# Editing a nanobody against a DUF2158 domain-containing protein

The target is a DUF2158 domain-containing protein, or possibly one domain of it: MHYLKMLETKMLKPADVVCLKSGGFKMTVSDSTETHAKCIWHDKEGVLHEESFSIDLLEIAESKSGMLCRPRK

The starting nanobody is: QVQLQESGGGLVQAGGSLRLSCAASGSTSGILSMGWYRQAPGKEREFVATIFFSGVESYADSVKGRFTISRDNAKNTVYLQMNSLKPEDTAVYYCAVYIRNRASPSRIDLYWGQGTQVTVSS

Backbone model:
């Protein structure tokens, strides 16, 4: 069996639910590349935001429920 | 090119419940989120709840725990279950859809329904 190459988990796809590693709003991936994901969310006033983030700043959300992610310890 | 039809509004006593529905028809490809906003007389329209195509839900603080948004993807229909209604919830409730513009994909368009009246009596 060949050794596994160390791969960073960087492939996000539309409908993935992510958050910044520092926390904040849960976001939906609307589009992605190998390095960046375009993410959408609603703020507390219901305004839609769309921003592109480096995948290195993101993690898969633990759950779809609730509006916010908590920072990990 | 998107039509939104709300239904389910009406008169209810405080503490009661209502369920709103909003069906999207026409050019519904590219819907990013569907949601509910409300406007009481003399006040600005305010956010109530929304749901993304991923299933992520968002709620205004004033309705959290009392209102639940859900969707039927096959029907392009969103629902708002409103429990423990208060006189302060009296408003016209509008369905809204954020949708990616097919001709100009950097654009996101916002469409509104015509509204349904909810009246909560004490």
């Amino acid at each position: 069996m060949h050794y596994l190459k160390m791969l960073e988990t960087k492939m996000l796809k539309p409908a993935d639910v992510v958050c910044l590693k520092s926390g904040g709003f849960k976001m939906t991936v609307s589009d992605s590349t190998e390095t960046h994901a375009k993410c959408i969310w609603h703020d507390k006033e219901g305004v839609l935001h769309e921003e592109s983030f480096s995948i290195d700043l993101l993690e898969i959300a633990e759950s779809k429920s609730g509006m916010l992610c908590r920072p990990r310890k | 090119q998107v039509q939104l039809q709300e239904s389910g509004g009406g008169l209810v006593q405080a503490g009661g419940s209502l369920r709103l529905s909003c069906a999207a028809s026409g050019s519904t490809s590219g819907i990013l989120s569907m949601g509910w906003y409300r406007q009481a007389p003399g006040k600005e329209r305010e956010f109530v709840a929304t749901i993304f195509f991923s299933g992520v839900e968002s709620y205004a603080d004033s309705v959290k725990g009392r209102f639940t948004i859900s969707r039927d993807n096959a029907k392009n229909t969103v629902y708002l279950q409103m429990n423990s209604l208060k006189p302060e919830d009296t408003a016209v409730y509008y369905c809204a859809v954020y949708i990616r513009n097919r001709a100009s994909p950097s654009r996101i368009d916002l469409y509104w329904g015509q509204g349904t009246q909810v009246t909560v009596s004490s």

Residues are numbered sequentially along each chain, without an antibody scheme, and belong to the binder unless marked as the target's. Every structure and outcome here is computed, and no affinity is measured.

The nanobody sits mostly on target strands. In CDR2, F52 lies across target T28, I40, W41, H42 and L48, with F53, S54, V56 and S58 nearby. In CDR1, L32 touches target I40 and S33 hydrogen-bonds to target H42. CDR3 rests Y98 and I108 on target L48 and forms a salt bridge from R100 to target E50. Framework Y37 and F47 meet target G46.

Each round edits the template, the best design so far, and is compared with it.

## Round 1: L32M, F52Y

Once L32M and F52Y are made, the binder is predicted to grip far more loosely than the template. No reliable pose emerges. Both original residues touch target I40, and a flexible methionine or an added hydroxyl may disturb that packing.

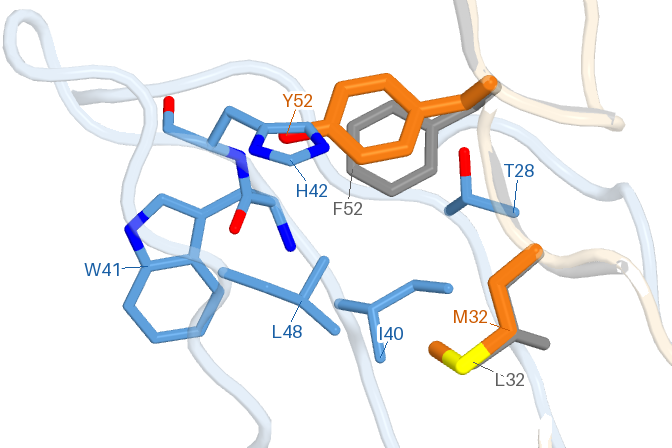
F52Y and L32M overlaid on the template's pose near target I40, W41 and H42, with old side chains gray, new ones orange and target residues blue. Dashes in these pictures mark polar contacts in a single prediction; the text goes by what most predictions agree on, which may be fewer bonds.

## Round 2: S54W, R100S

The expected effect of S54W and R100S on affinity is strongly detrimental, and the model cannot settle on a pose. Tryptophan may crowd the spot where S54 hydrogen-bonds to target T28, while serine cannot replace R100's salt bridge.

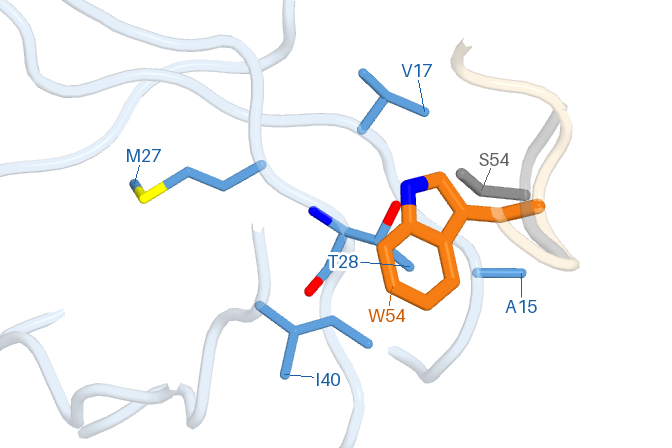
S54W overlaid on the template's pose near target A15, V17 and T28.

## Round 3: S54T, Y59F

The short version for S54T and Y59F: likely no change in binding. T54 keeps the hydrogen bond to target T28 and reaches target V17, but loses a backbone bond to target K64. Position 59 stays peripheral. New polar contacts from S58 and D61 bring no net benefit, so the template stays.

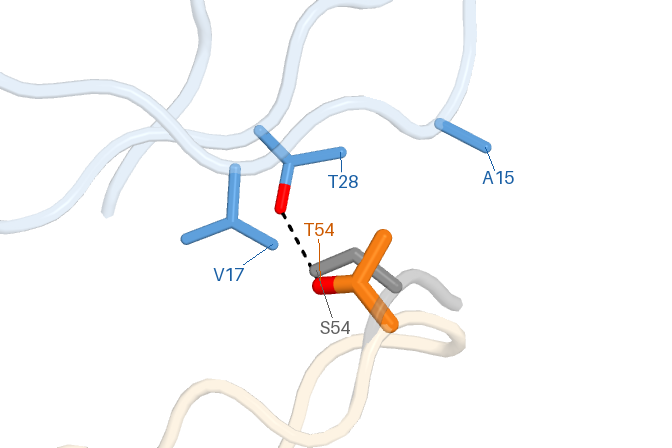
S54T beside target A15, V17 and T28.

## Round 4: T50S, F52H, I108N

T50S, F52H and I108N appear highly detrimental to predicted binding. The docking becomes uncertain. All three reduce hydrophobic surface facing target H42 or L48, a plausible combined cause.

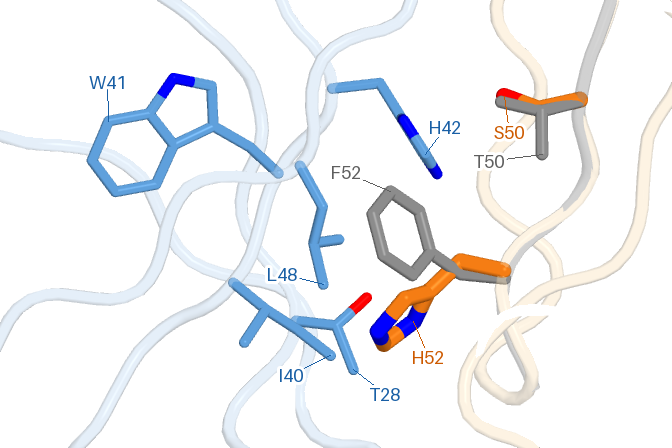
F52H and T50S overlaid on the template's pose near target I40, H42 and L48.

## Round 5: S58I, R100F

S58I with R100F is predicted to weaken binding greatly, leaving no dependable pose. A branched side chain replaces the serine beside target M67, and the positive charge facing target E50 disappears. Either could be responsible.

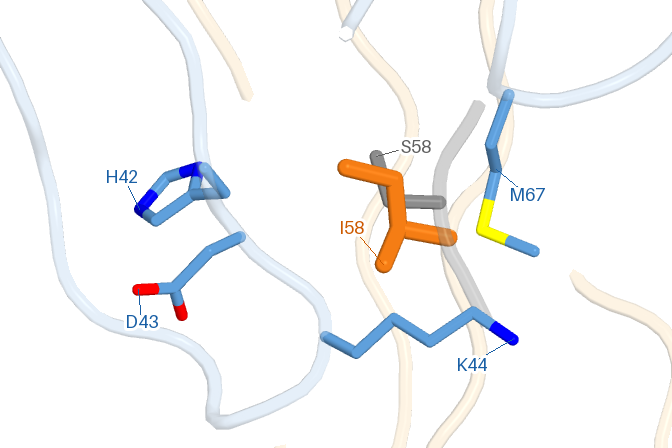
S58I near target H42, K44 and M67.

## Round 6: S58Y, Y98F

With S58Y and Y98F, the binder is likely tighter than the template in the model. Where serine touches only target M67, Y58 also packs against target F25, W41 and H42 and hydrogen-bonds to the target K26 backbone. F98 keeps the same partners, target H42 and L48. The ring at 58 plausibly fills unused space, though the edits are not separated. Both carry forward.

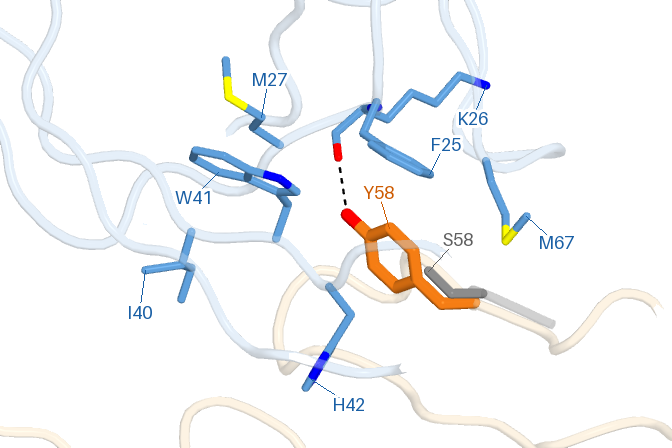
S58Y among target F25, K26, W41, H42 and M67.

## Round 7: F52M, Y58W, F98Y

Once F52M, Y58W and F98Y are made, the modelled grip is about as tight as the template's. Methionine covers the same target residues as F52, suggesting a ring is optional there. W58 loses target W41 and the K26 backbone bond, Y98 keeps its partners, and S33 and F53 gain some packing. The template stays.

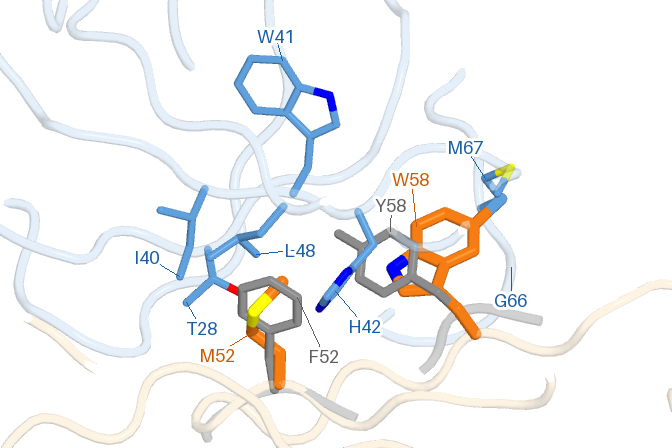
Y58W and F52M near target I40, W41, H42 and M67.

## Round 8: S33N, F52L

The predicted effect of S33N and F52L on affinity is severely detrimental, with no convincing pose. Asparagine may not reproduce serine's bond to target H42, or branched leucine may fit poorly where methionine is accommodated.

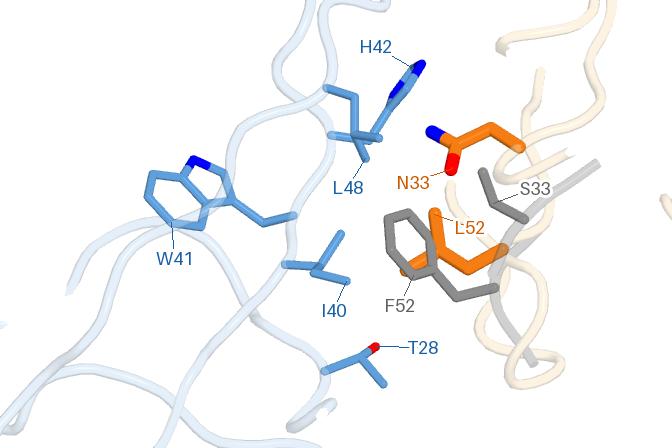
F52L and S33N near target I40, H42 and L48.

## Round 9: F98Y, S106T

The short version for F98Y and S106T: binding is expected to stay the same. The restored hydroxyl bonds to the target L48 backbone, while position 106 goes from grazing target E50 to no lasting contact. An extra hydrogen bond need not help, perhaps because it replaces bonds to water. Neither edit is kept.

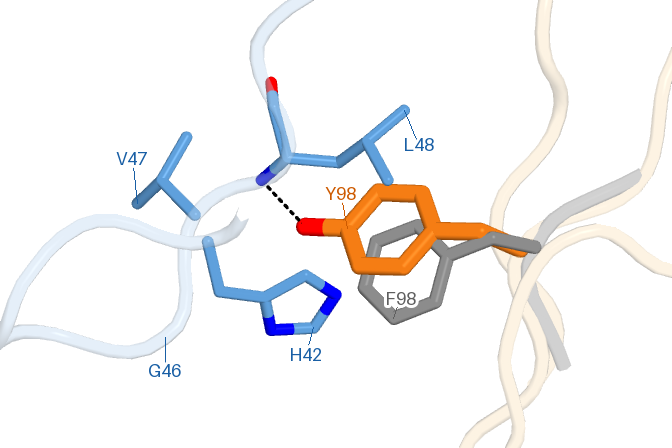
F98Y beside target H42 and L48.

## Round 10: S33W, S54T

S33W and S54T appear very damaging to predicted binding. No trustworthy pose remains. Since T54 is tolerated in round 3, suspicion falls on the bulky tryptophan, which may not fit against target H42.

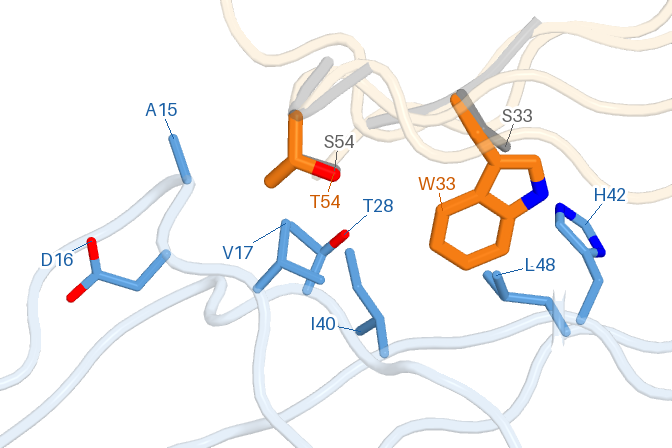
S54T and S33W overlaid on the template's pose near target T28 and H42.

## Round 11: T50L, R100L

T50L with R100L sharply weakens computed binding. L50 still touches target H42 and adds target G46. L100 lets go of the target, giving up the salt bridge to its E50 along with an unfavorable closeness to its K38. The lost charge may matter, but so may the extra bulk at 50.

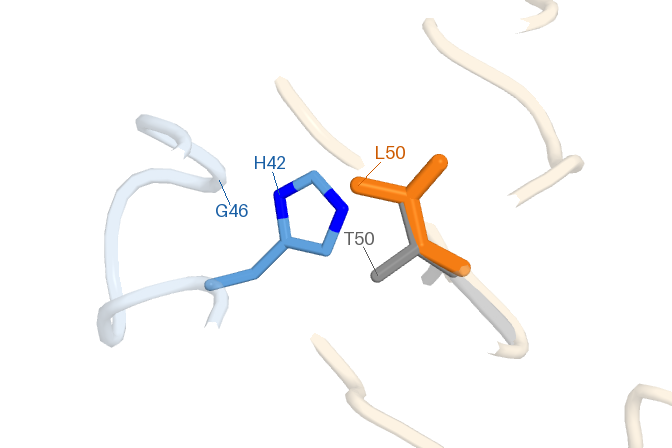
T50L beside target H42 and G46.

## Round 12: F52E, V56L

With F52E and V56L, the model expects a tighter binder than the template. E52 gives up target W41 and L48, keeps packing on target T28, I40 and H42, and adds a hydrogen bond to that T28. The longer L56 extends from target V17 to K26 and M27. S33 and F53 gain packing, while L32 leaves target I40. The new bond and wider reach may outweigh the lost ring. Both edits carry forward.

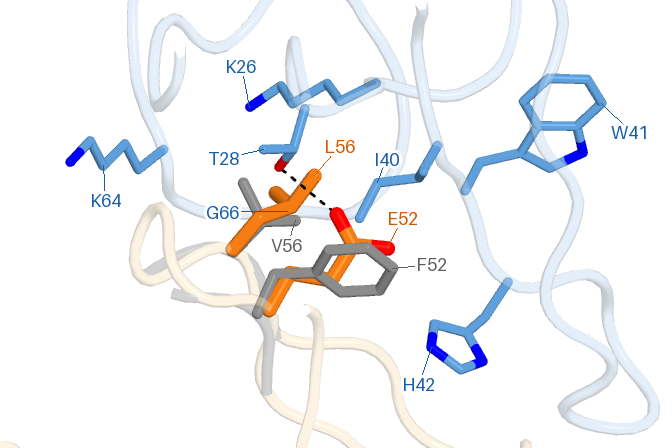
F52E and V56L near target K26, T28, I40 and H42.

## Round 13: S54T, Y58N

Once S54T and Y58N are made, the predicted grip is looser than the template's. N58 retains only target H42, losing W41, M67 and the K26 backbone bond. T54 here loses both of serine's hydrogen bonds, and E52 and F53 shed contacts. CDR2 seems less firmly seated overall.

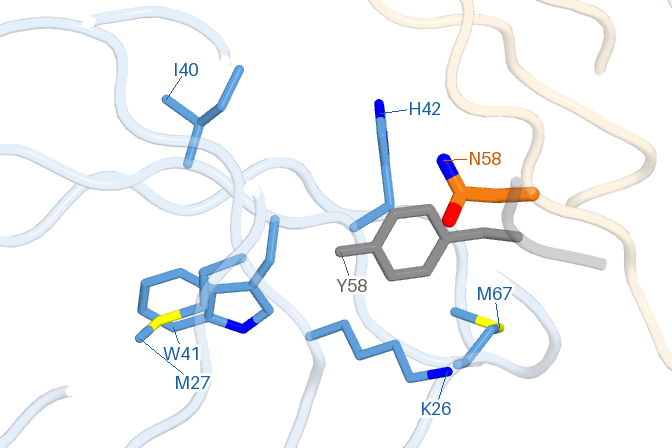
Y58N near target K26, W41, H42 and M67.

## Round 14: S33K, S54T

The computed effect of S33K and S54T on affinity is strongly detrimental, without a credible pose. Long, charged lysine may be hard to accommodate at target H42, though T54 could contribute.

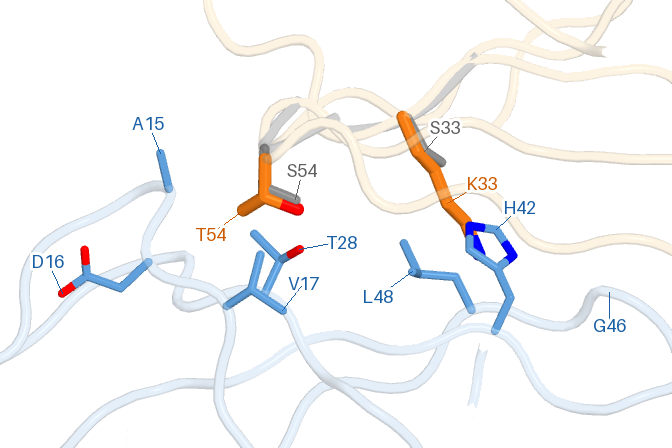
S54T and S33K overlaid on the template's pose near target T28 and H42.

## Round 15: E52D, Y58L, R100K

The short version for E52D, Y58L and R100K: no change is predicted. D52 keeps the bond to target T28 but falls short of target I40 and H42. L58 holds only target H42 and M67, and K100 forms no salt bridge. L32 regains target I40, while L56 loses target M27. The contacts do not explain the tie, but the salt bridge seems dispensable here. The template stays.

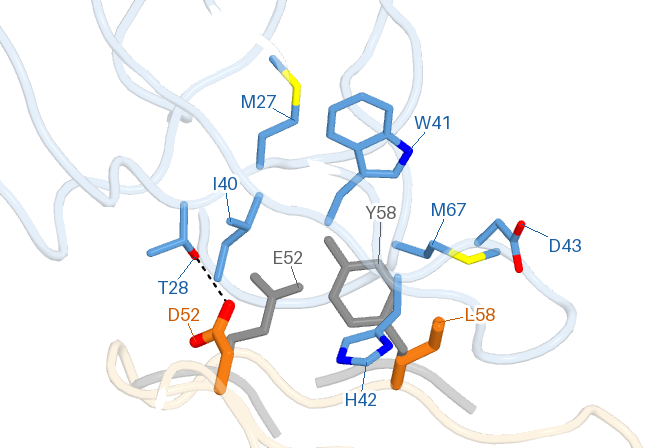
Y58L and E52D near target T28, H42 and M67.

## Round 16: E52R, Y58K

E52R and Y58K appear highly detrimental to predicted binding, and no clear pose survives. Both put long, positive side chains against a largely uncharged patch around target W41, where shedding their water is probably costly.

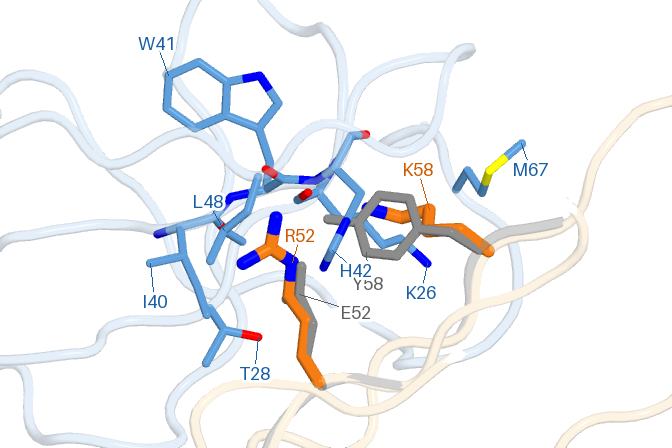
Y58K and E52R overlaid on the template's pose near target T28, W41 and H42.

## Round 17: E52M, Y58F, F98W

E52M, Y58F and F98W together are predicted to strengthen binding. M52 trades target T28 for W41 while keeping target I40 and H42. F58 loses the backbone bond but keeps its packing, and W98 sets a larger ring against target H42 and L48. L32 regains target I40 and T50 bonds to target H42, while S33 and F53 lose some packing. Better nonpolar coverage may explain the gain, which no single edit can claim. All three are kept.

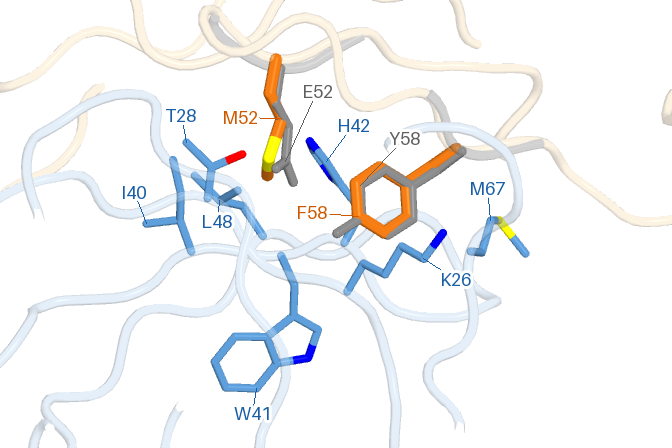
Y58F and E52M near target I40, W41, H42 and M67.

## The resulting design

The best design comes from round 17: QVQLQESGGGLVQAGGSLRLSCAASGSTSGILSMGWYRQAPGKEREFVATIMFSGLEFYADSVKGRFTISRDNAKNTVYLQMNSLKPEDTAVYYCAVWIRNRASPSRIDLYWGQGTQVTVSS

It differs from the start by F52M, V56L, S58F and Y98W. Its modelled interface is confident, and its predicted binding is far better.

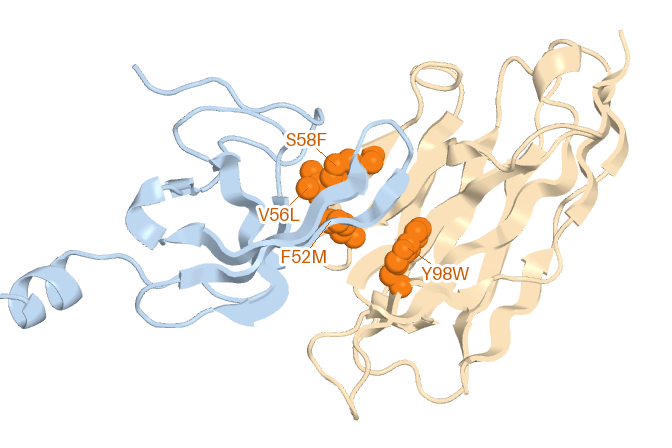
The final complex, with the target pale blue, the binder pale orange and side chains changed from the start as orange spheres.

## What this target wants

The predictions favor close packing around target I40, W41, H42 and L48, with aromatic rings at binder positions 58 and 98. Leucine is tolerated at 58 and suits 56, where it reaches target K26 and M27. Position 52 accepts methionine or phenylalanine for packing, or an acidic side chain that bonds to target T28.

They also favor keeping small hydroxyl-bearing residues at 33, 50 and 54, hydrogen-bonded to target H42 or T28, and a positive residue at 100 near target E50. L32, Y37, F47, F53 and I108 complete the interface.

Since every round combines edits, the warnings are inferences: avoid enlarging S33, adding bulk at 54, neutralizing 100, or placing positive charges at 52 and 58.